# Mutating a minibinder against a folate pathway kinase

A tryptophan sits on a loop of 2-amino-4-hydroxy-6-hydroxymethyldihydropteridine diphosphokinase, offering a broad aromatic ring between nearby arginines. This enzyme is our target, and the binder is a 63-residue miniprotein with two helices. Nothing here is measured in a laboratory: structures and binding outcomes alike are computed predictions.

Target sequence: MEPKVVEAYVGLGSNFGDRESFLQQAVSKLDSHPHISVIASSSIFETEPVGYLDQDSFLNMVIQMDTSLEPEPLLDTLLAIEKELGRTREIRWGPRTIDLDLLLYGRESINTPTLTVPHPRMTERAFVMVPLVELVHRSQDALFASLTEQLEKLEGKEGVTLWKKTQLLKESGLFAN

Starting binder: MKLTKKEKRRLLYRLERMVDRAEKRLRRMLAEGASEEEYERMKARLYAAVEAAYKRVQRLISQ

Folding the sequences together gives this model.
């Protein structure tokens, strides 16, 4: 029996060090996974830092990918990449330099202690919605049309500014730059 | 001192982001096998920080 392939969307964020490089490395590690194929990526956007002094602002982006992993093994993969890329000197349970968040997993609704899909309050977060809708605004899918309408009415978009325009074509592979 | 509408929105977004990251940190701890004691200690610390930030934001917005 062929494993089921699911269209998933992952949010990526980094606010430390060479932020763009961490995002690119995360996408590359995902695409090299035998059960994941990165299909498209959004532009990179800069957002305000979370309530801290002396921290860089976040860079955020969203990718579309195909995967045969079930939600929990997929979460394990995302966490392993965060751990691998966030290392220079691990602080147990401390913050990491890159976040990978599962936003959508097909059309499934998942609510376990470790995983909530669709990602919690994502439609209320401009730093998620701006890049996500960039990927999906031309789709005739009812969910994606609804997300596009919600973004048009969302407050706070002014805090999310374009950092780097990137390739939007749906193809397997890495960013062009 | 009186904040503009943009400044008030910015403060609220920072608070939201702080909450989101605290929640992810706690979920990550569960997924990576933190003990109940480790989890409860971090939860208490993060909630205290969020509460302090919330009170500061409320004070600034209401000036």
């Amino acid at each position: 029996m062929e494993p089921k392939v699911v269209e998933a969307y992952v949010g990526l964020g980094s606010n430390f060090g060479d932020r763009e490089s961490f995002l690119q490395q995360a996408v590359s590690k995902l695409d090299s996974h035998p059960h994941i194929s990165v299909i498209a990526s959004s532009s990179i956007f800069e957002t305000e830092p979370v309530g801290y002094l002396d921290q860089d602002s976040f860079l955020n982006m969203v990718i579309q990918m195909d995967t045969s992993l079930e939600p929990e093994p997929l979460l394990d993969t995302l966490l392993a990449i965060e751990k691998e890329l966030g290392r220079t000197r691990e602080i147990r349970w401390g913050p990491r330099t890159i976040d990978l968040d599962l936003l959508l997993y097909g059309r499934e609704s998942i609510n376990t202690p470790t995983l909530t899909v669709p990602h919690p309050r994502m439609t209320e977060r401009a730093f998620v919605m701006v890049p996500l809708v960039e990927l999906v605004h031309r789709s005739q899918d009812a969910l994606f049309a609804s997300l596009t309408e919600q973004l048009e009415k969302l407050e706070g978009k002014e805090g999310v500014t374009l950092w780097k325009k990137t390739q939007l074509l749906k193809e397997s592979g890495l960013f062009a730059n | 001192m009186k904040l503009t509408k943009k400044e008030k929105r910015r403060l609220l977004y920072r608070l939201e982001r702080m909450v989101d990251r605290a929640e992810k940190r706690l979920r990550r701890m569960l997924a990576e096998g933190a003990s109940e004691e480790e989890y409860e200690r971090m939860k208490a610390r993060l909630y205290a920080a969020v509460e302090a930030a919330y009170k500061r934001v409320q004070r600034l917005i209401s000036q």

The binder's first helix makes most of the starting contacts, and its turn into the second helix rests against that tryptophan, the target's Trp93. Every mutation is in the binder, and each variant is built from and compared with the incumbent, the best design so far.

## Aspartate 20 to methionine

The first variant ranks far worse. The binder's Asp20 forms salt bridges with the target's Arg121 and Arg125, which neutral methionine cannot do. The variant has no reliable pose, suggesting that the starting design depends on this charge pairing.

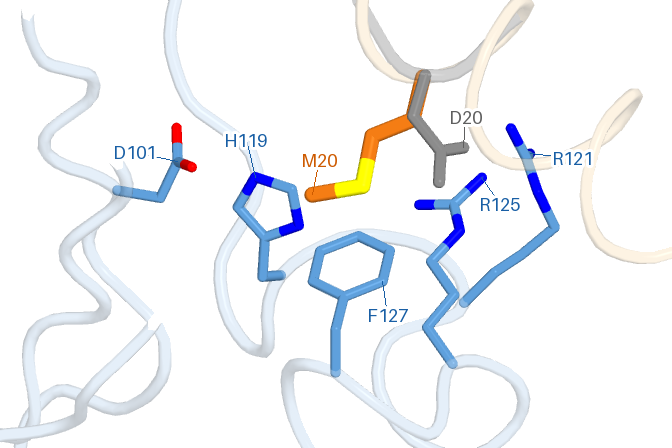
Aspartate 20 to methionine near target Asp101, His119, Arg121, Arg125 and Phe127, with the old side chain gray, the new one orange and target residues blue. Only one of the repeated predictions is pictured each time, with dashes for its possible hydrogen bonds; the discussion ignores those that don't recur across predictions.

## Arginine 25 to histidine

Histidine ranks worse here. The binder's Arg25 hydrogen bonds to the backbone of target Trp93 and lies against Gly94. A shorter side chain may not reach that backbone, though the new pose is too uncertain to check.

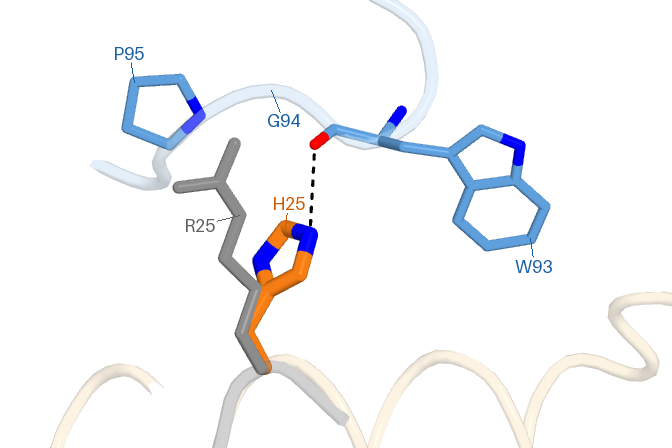
Arginine 25 to histidine, beside target Trp93, Gly94 and Pro95.

## Arginine 14 to glutamine, arginine 17 to histidine, valine 19 to glutamate

Together these rank worse, with no dependable pose. The binder's Arg14 only grazes target Val50, and its Val19 has no lasting contact. Arg17 has the most to lose, lying against the target's Phe58 and Phe127 and hydrogen bonding to Asn60, but its effect is not isolated.

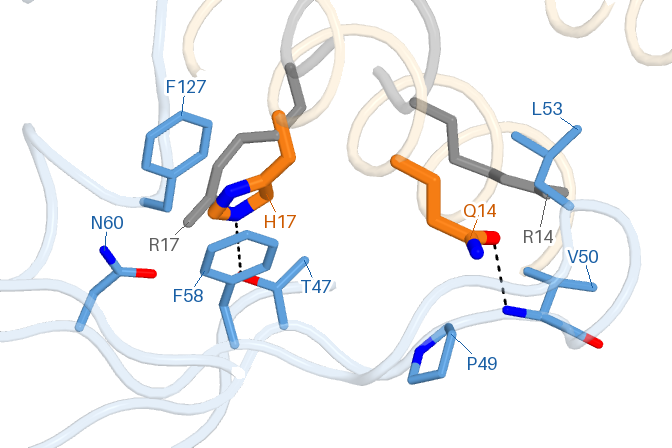
Arginine 17 to histidine and arginine 14 to glutamine, among target Thr47, Val50, Phe58, Asn60 and Phe127.

## Lysine 24 to asparagine

This single mutation ranks far worse and leaves the pose unresolved. The binder's Lys24 pairs with the target's Glu82 and Asp101, rests against Asp99 and hydrogen bonds to the Leu100 backbone. Asparagine probably lacks both the charge and the length this acidic patch calls for.

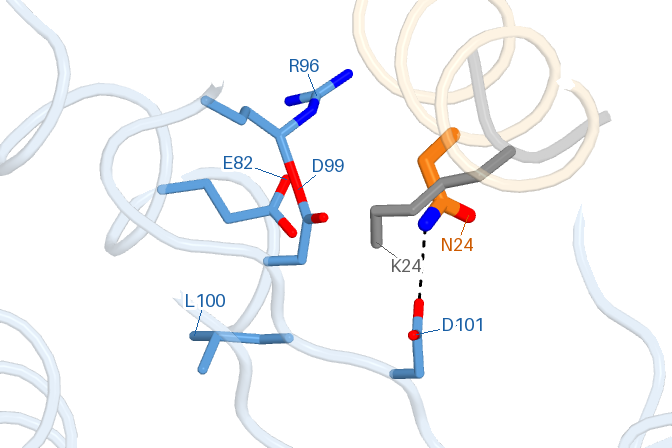
Lysine 24 to asparagine, facing target Glu82, Asp99, Leu100 and Asp101.

## Glutamate 16 to aspartate, arginine 21 to phenylalanine

The pair ranks far worse, and the model cannot place it with confidence. Binder Glu16 forms a salt bridge with target Arg125, and binder Arg21 with target Asp99. Shortening the former or removing the latter's charge could each be responsible.

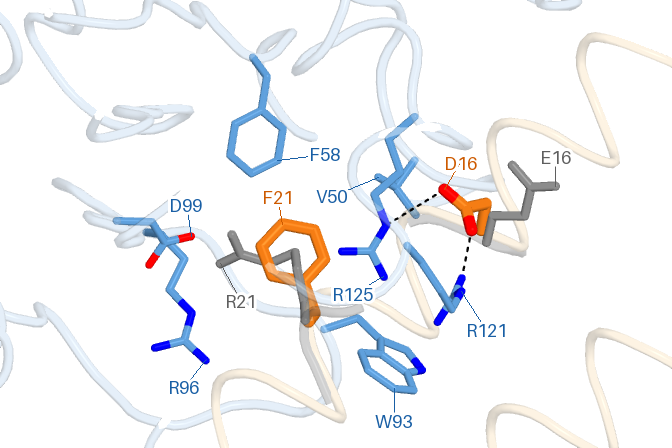
Arginine 21 to phenylalanine and glutamate 16 to aspartate, with target Phe58, Asp99, Arg121 and Arg125.

## Arginine 14 to tyrosine, alanine 34 to serine

Again the variant ranks far worse, without a settled pose. The binder's Arg14 brushes target Val50, while its Ala34, in the turn, leans on target Trp93. These modest contacts do not explain so large a drop.

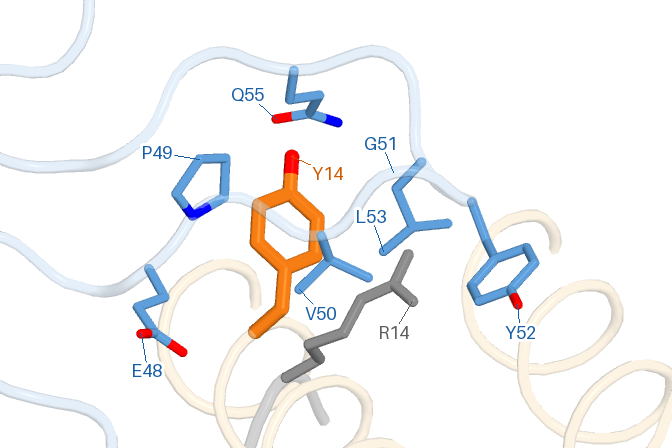
Arginine 14 to tyrosine, beside the target loop containing Pro49, Val50, Tyr52 and Leu53.

## Arginine 21 to tryptophan, alanine 31 to leucine, methionine 42 to leucine

This combination ranks far worse and yields no trustworthy pose. Tryptophan cannot keep binder Arg21's salt bridge to target Asp99, and leucine may crowd target Thr114, which binder Ala31 touches. The binder's Met42 has only a glancing contact with target Trp93. Any of the mutations could contribute.

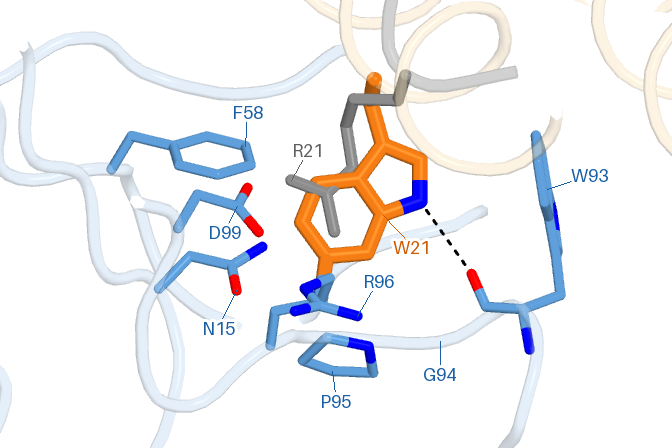
Arginine 21 to tryptophan, near target Phe58, Trp93, Arg96 and Asp99.

## Leucine 12 to arginine, tyrosine 13 to asparagine, aspartate 20 to methionine

The trio ranks better and becomes the incumbent. The binder's Met20 gives up aspartate's salt bridges but nestles among the target's Asp101, His119, Arg125, Phe127 and Val128, while binder Glu23 picks up a salt bridge to Arg125. Binder Arg12 hydrogen bonds to the target's Glu155 backbone, as Tyr13 did, and Asn13 keeps the bond to the Gly156 backbone.

Methionine alone ranked far worse, so its setting matters. Perhaps the mutations at 12 and 13 let the helix settle where methionine can reach the hydrophobic side chains.

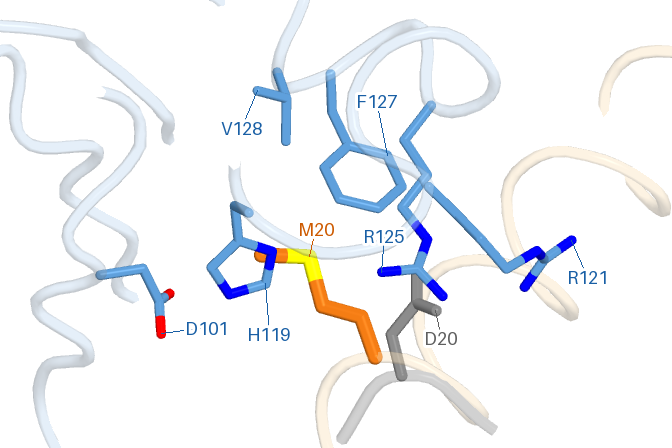
Aspartate 20 to methionine, among target Asp101, His119, Arg121, Arg125, Phe127 and Val128.

## Arginine 9 to glycine

Glycine ranks better and is carried forward. The binder's Arg9 lay against target Gly156, which glycine hardly reaches. Elsewhere, binder Glu23 gains a hydrogen bond to target His119, binder Leu60 meets target Tyr52, and binder Glu16 no longer sits close to the like-charged target Glu124. Some other packing is lost, but removing bulk may let the helix sit more comfortably.

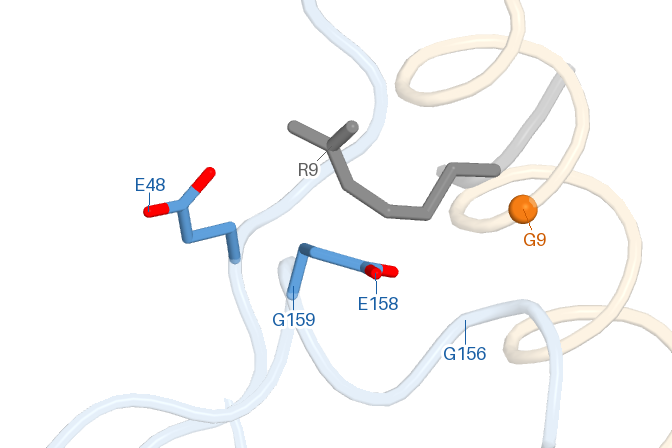
Arginine 9 to glycine, near target Glu48, Gly156, Glu158 and Gly159.

## Asparagine 13 to threonine, glutamate 23 to tyrosine

With both mutations, the design ranks far worse and its placement becomes uncertain. Branched threonine may not reproduce binder Asn13's hydrogen bond to the target's Gly156 backbone. Tyrosine removes the charge of binder Glu23, which engages target His119 and Arg125. Either change could be costly.

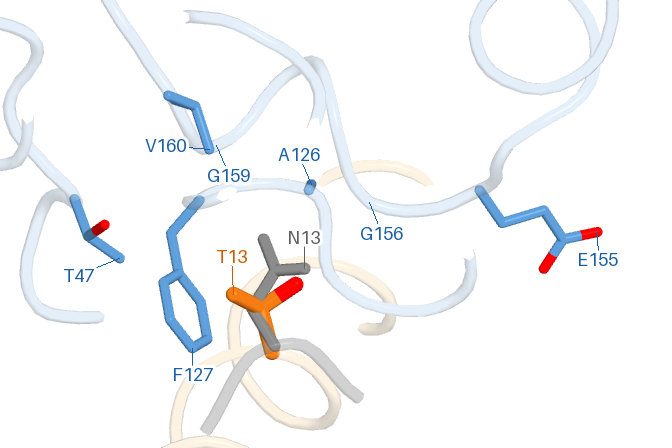
Asparagine 13 to threonine, with target Ala126, Phe127, Glu155 and Gly156.

## Arginine 14 to glutamine, arginine 56 to lysine

This variant ranks better, and both mutations join the incumbent. Where binder Arg14 rested only on target Leu53, Gln14 fits against Pro49, Val50, Leu53 and Gln55. Its side chain hydrogen bonds to the Val50 backbone, and its own backbone to Gln55.

On the binder's second helix, Lys56 turns a faint contact into packing and a backbone hydrogen bond with target Tyr52. Both residues seem to suit this loop's exposed backbone, so neither earns sole credit.

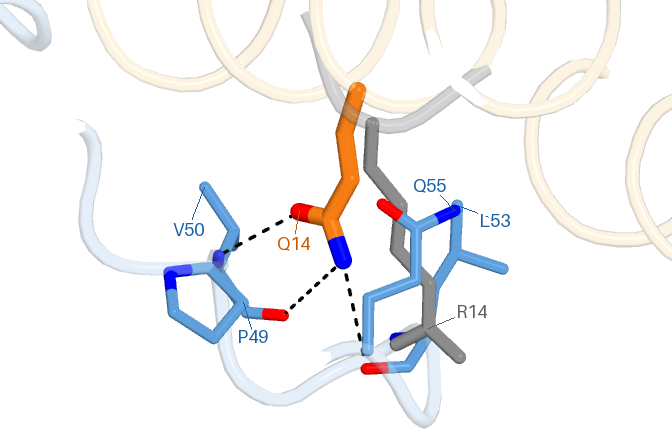
Arginine 14 to glutamine, against target Pro49, Val50, Leu53 and Gln55.

## Arginine 10 to histidine, methionine 20 to leucine, arginine 28 to glutamate

The result ranks far worse. Binder His10 keeps arginine's contacts, but Leu20 loses methionine's reach to target Asp101 and Val128. Binder Glu28 gains salt bridges to target Arg87 and Arg96, yet gives up packing on Leu79 and Trp93 and hydrogen bonds to the Trp93 and Gly94 backbone. Better charge matching apparently does not make up for the lost fit.

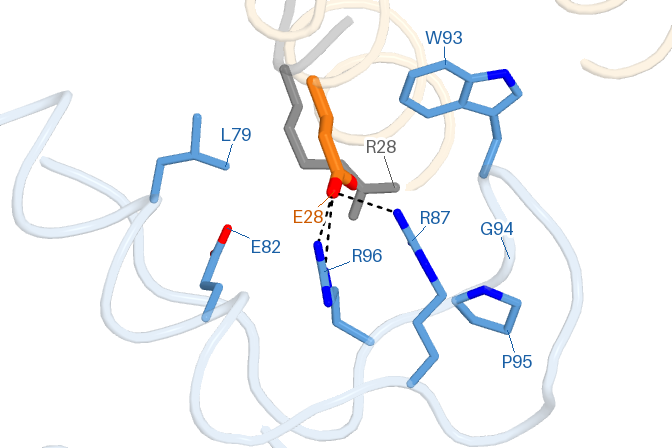
Arginine 28 to glutamate, among target Leu79, Arg87, Trp93, Gly94 and Arg96.

## Lysine 24 to tyrosine, arginine 25 to tyrosine

The two tyrosines rank far worse. Binder Tyr24 hydrogen bonds to target Glu82, but lysine's salt bridges to Glu82, Asp99 and Asp101 are gone. Binder Tyr25 loses the bond to the target's Trp93 backbone. Both losses echo the earlier single mutations at these positions.

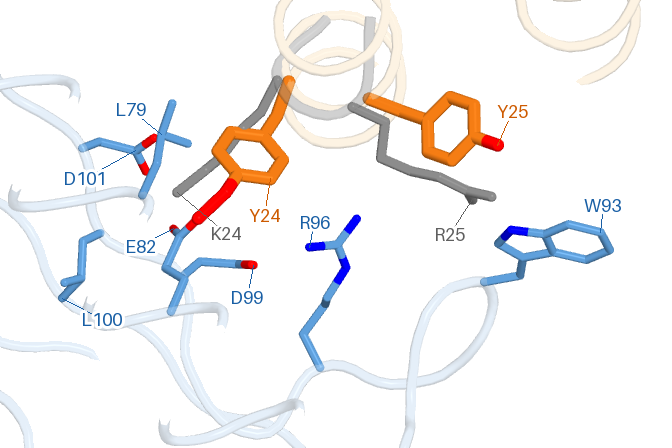
Lysine 24 to tyrosine and arginine 25 to tyrosine, with target Glu82, Trp93, Arg96, Asp99 and Asp101.

## Arginine 17 to histidine, arginine 25 to isoleucine

This pairing ranks worse. Binder His17 still touches target Phe58 and Phe127 and bonds to Thr47, but loses Asn60. Binder Ile25 rests on target Trp93 and Gly94 without arginine's backbone hydrogen bond. Packing survives, so the missing polar contacts are plausible causes.

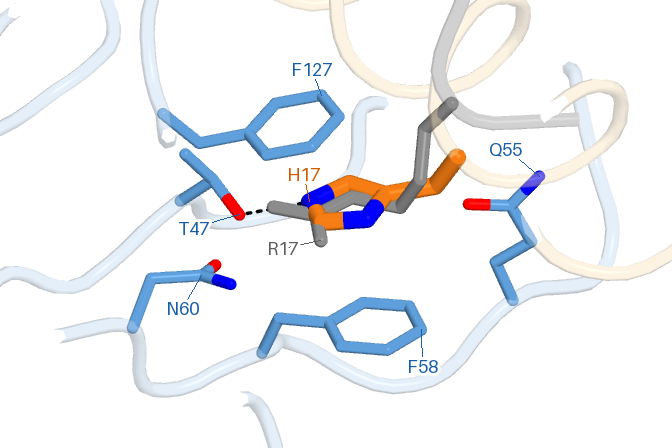
Arginine 17 to histidine, beside target Thr47, Phe58, Asn60 and Phe127.

## Arginine 17 to aspartate, glutamate 38 to arginine, alanine 53 to glutamine

These mutations rank far worse. Binder Asp17 finds a salt bridge with target Arg96 but drops the hydrogen bonds to Thr47 and Asn60. Reversing the charge of binder Glu38 removes its contacts with target Arg92 and Trp93. Binder Gln53 adds packing on target Leu53, seemingly too little to compensate.

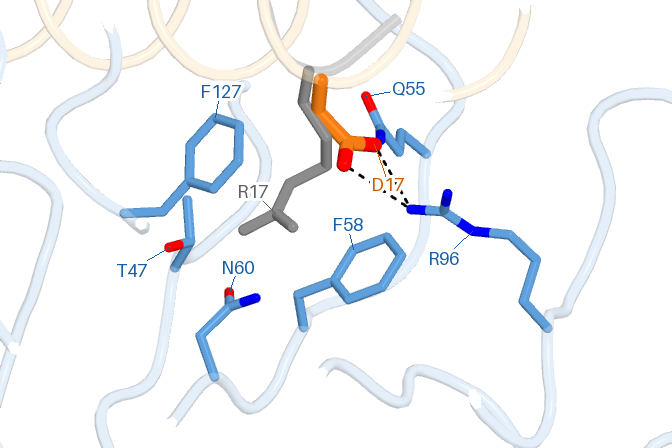
Arginine 17 to aspartate, near target Thr47, Phe58, Asn60, Arg96 and Phe127.

## Leucine 11 to methionine, glutamate 23 to glutamine

Though chemically mild, the pair ranks far worse. Binder Met11 keeps target Val50 but loses Tyr52. Binder Gln23 lacks glutamate's salt bridge to target Arg125 and its hydrogen bond to His119. As with tyrosine at 23, the missing charge may matter, but neither variant isolates it.

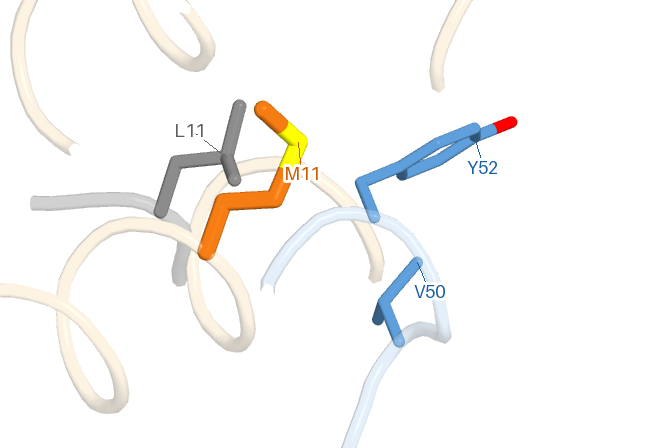
Leucine 11 to methionine, with target Val50 and Tyr52.

## Glycine 9 to histidine, leucine 15 to tryptophan, arginine 21 to phenylalanine

Here the design ranks far worse. Binder His9 gains a hydrogen bond to target Glu158, while binder Trp15 only skims the target. Binder Phe21 touches target Arg96 and abandons Phe58 and Asp99. That loss is a likely contributor, as is the bulk restored at position 9.

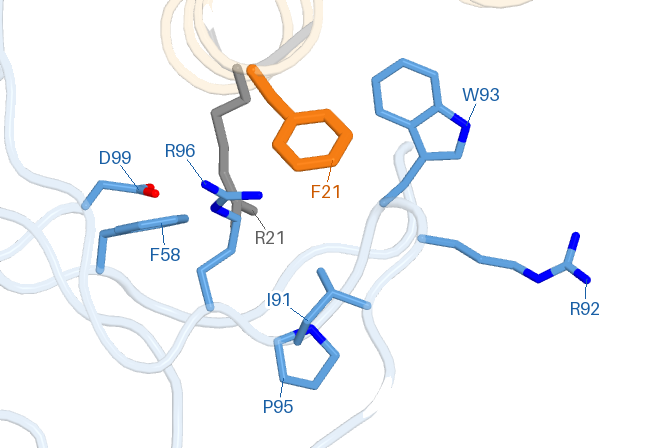
Arginine 21 to phenylalanine, among target Phe58, Trp93, Arg96 and Asp99.

## Arginine 17 to glutamate, arginine 21 to glutamine

This variant ranks far worse despite keeping much of its packing. Binder Glu17 retains the bond to target Asn60 but loses Thr47. Binder Gln21 trades the salt bridge to target Asp99 for a hydrogen bond, and binder Lys24 loses its bridge to Asp99 too. This acidic neighborhood probably prefers the positive charges.

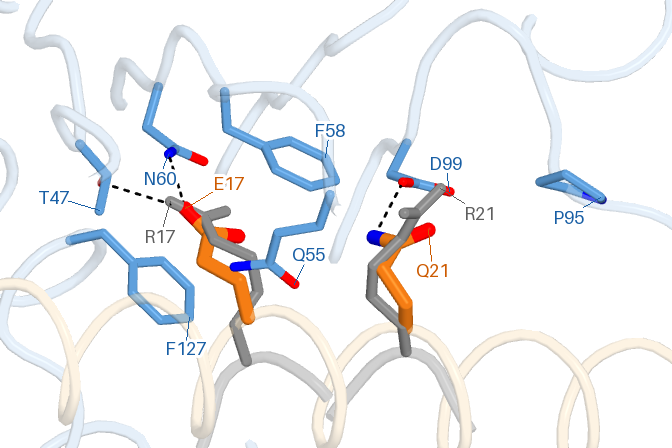
Arginine 17 to glutamate and arginine 21 to glutamine, with target Thr47, Phe58, Asn60, Asp99 and Phe127.

## The final design and what the target wants

The best design overall is the incumbent formed by arginine 14 to glutamine and arginine 56 to lysine. It also carries Gly9, Arg12, Asn13 and Met20. It ranks far better than the start, and its interface is predicted with confidence.

Final binder: MKLTKKEKGRLRNQLERMVMRAEKRLRRMLAEGASEEEYERMKARLYAAVEAAYKKVQRLISQ

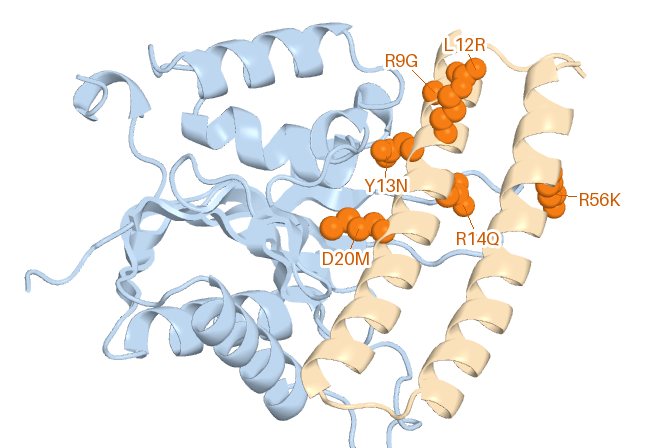
The final complex, with the target pale blue, the binder pale orange and side chains that differ from the start as orange spheres.

The predictions favor long, positive side chains along the binder's first helix: Lys24 for the target's Glu82, Asp99 and Asp101, Arg21 for Asp99 and Phe58, and Arg17 for Thr47, Asn60 and the neighboring phenylalanines. At the target's Trp93 loop, they favor binder Arg25 and Arg28 bonding to the backbone, with Glu38 meeting target Arg92.

Around the target's Arg125, they favor binder Glu16 and Glu23, with Met20 reaching target Phe127 and Val128, a methionine that succeeds only in designs also carrying Arg12 and Asn13. They also favor a tiny residue at binder position 9, and binder Leu11, Gln14 and Lys56 against the target loop around Val50 and Tyr52.

The predictions argue against shortening or neutralizing binder Lys24, replacing Arg25, or putting aromatics at 21. They also discourage trading close packing and backbone hydrogen bonds for a new salt bridge. Only positions 9, 20, 24 and 25 were mutated alone, so the other preferences are inferred from combinations and contacts.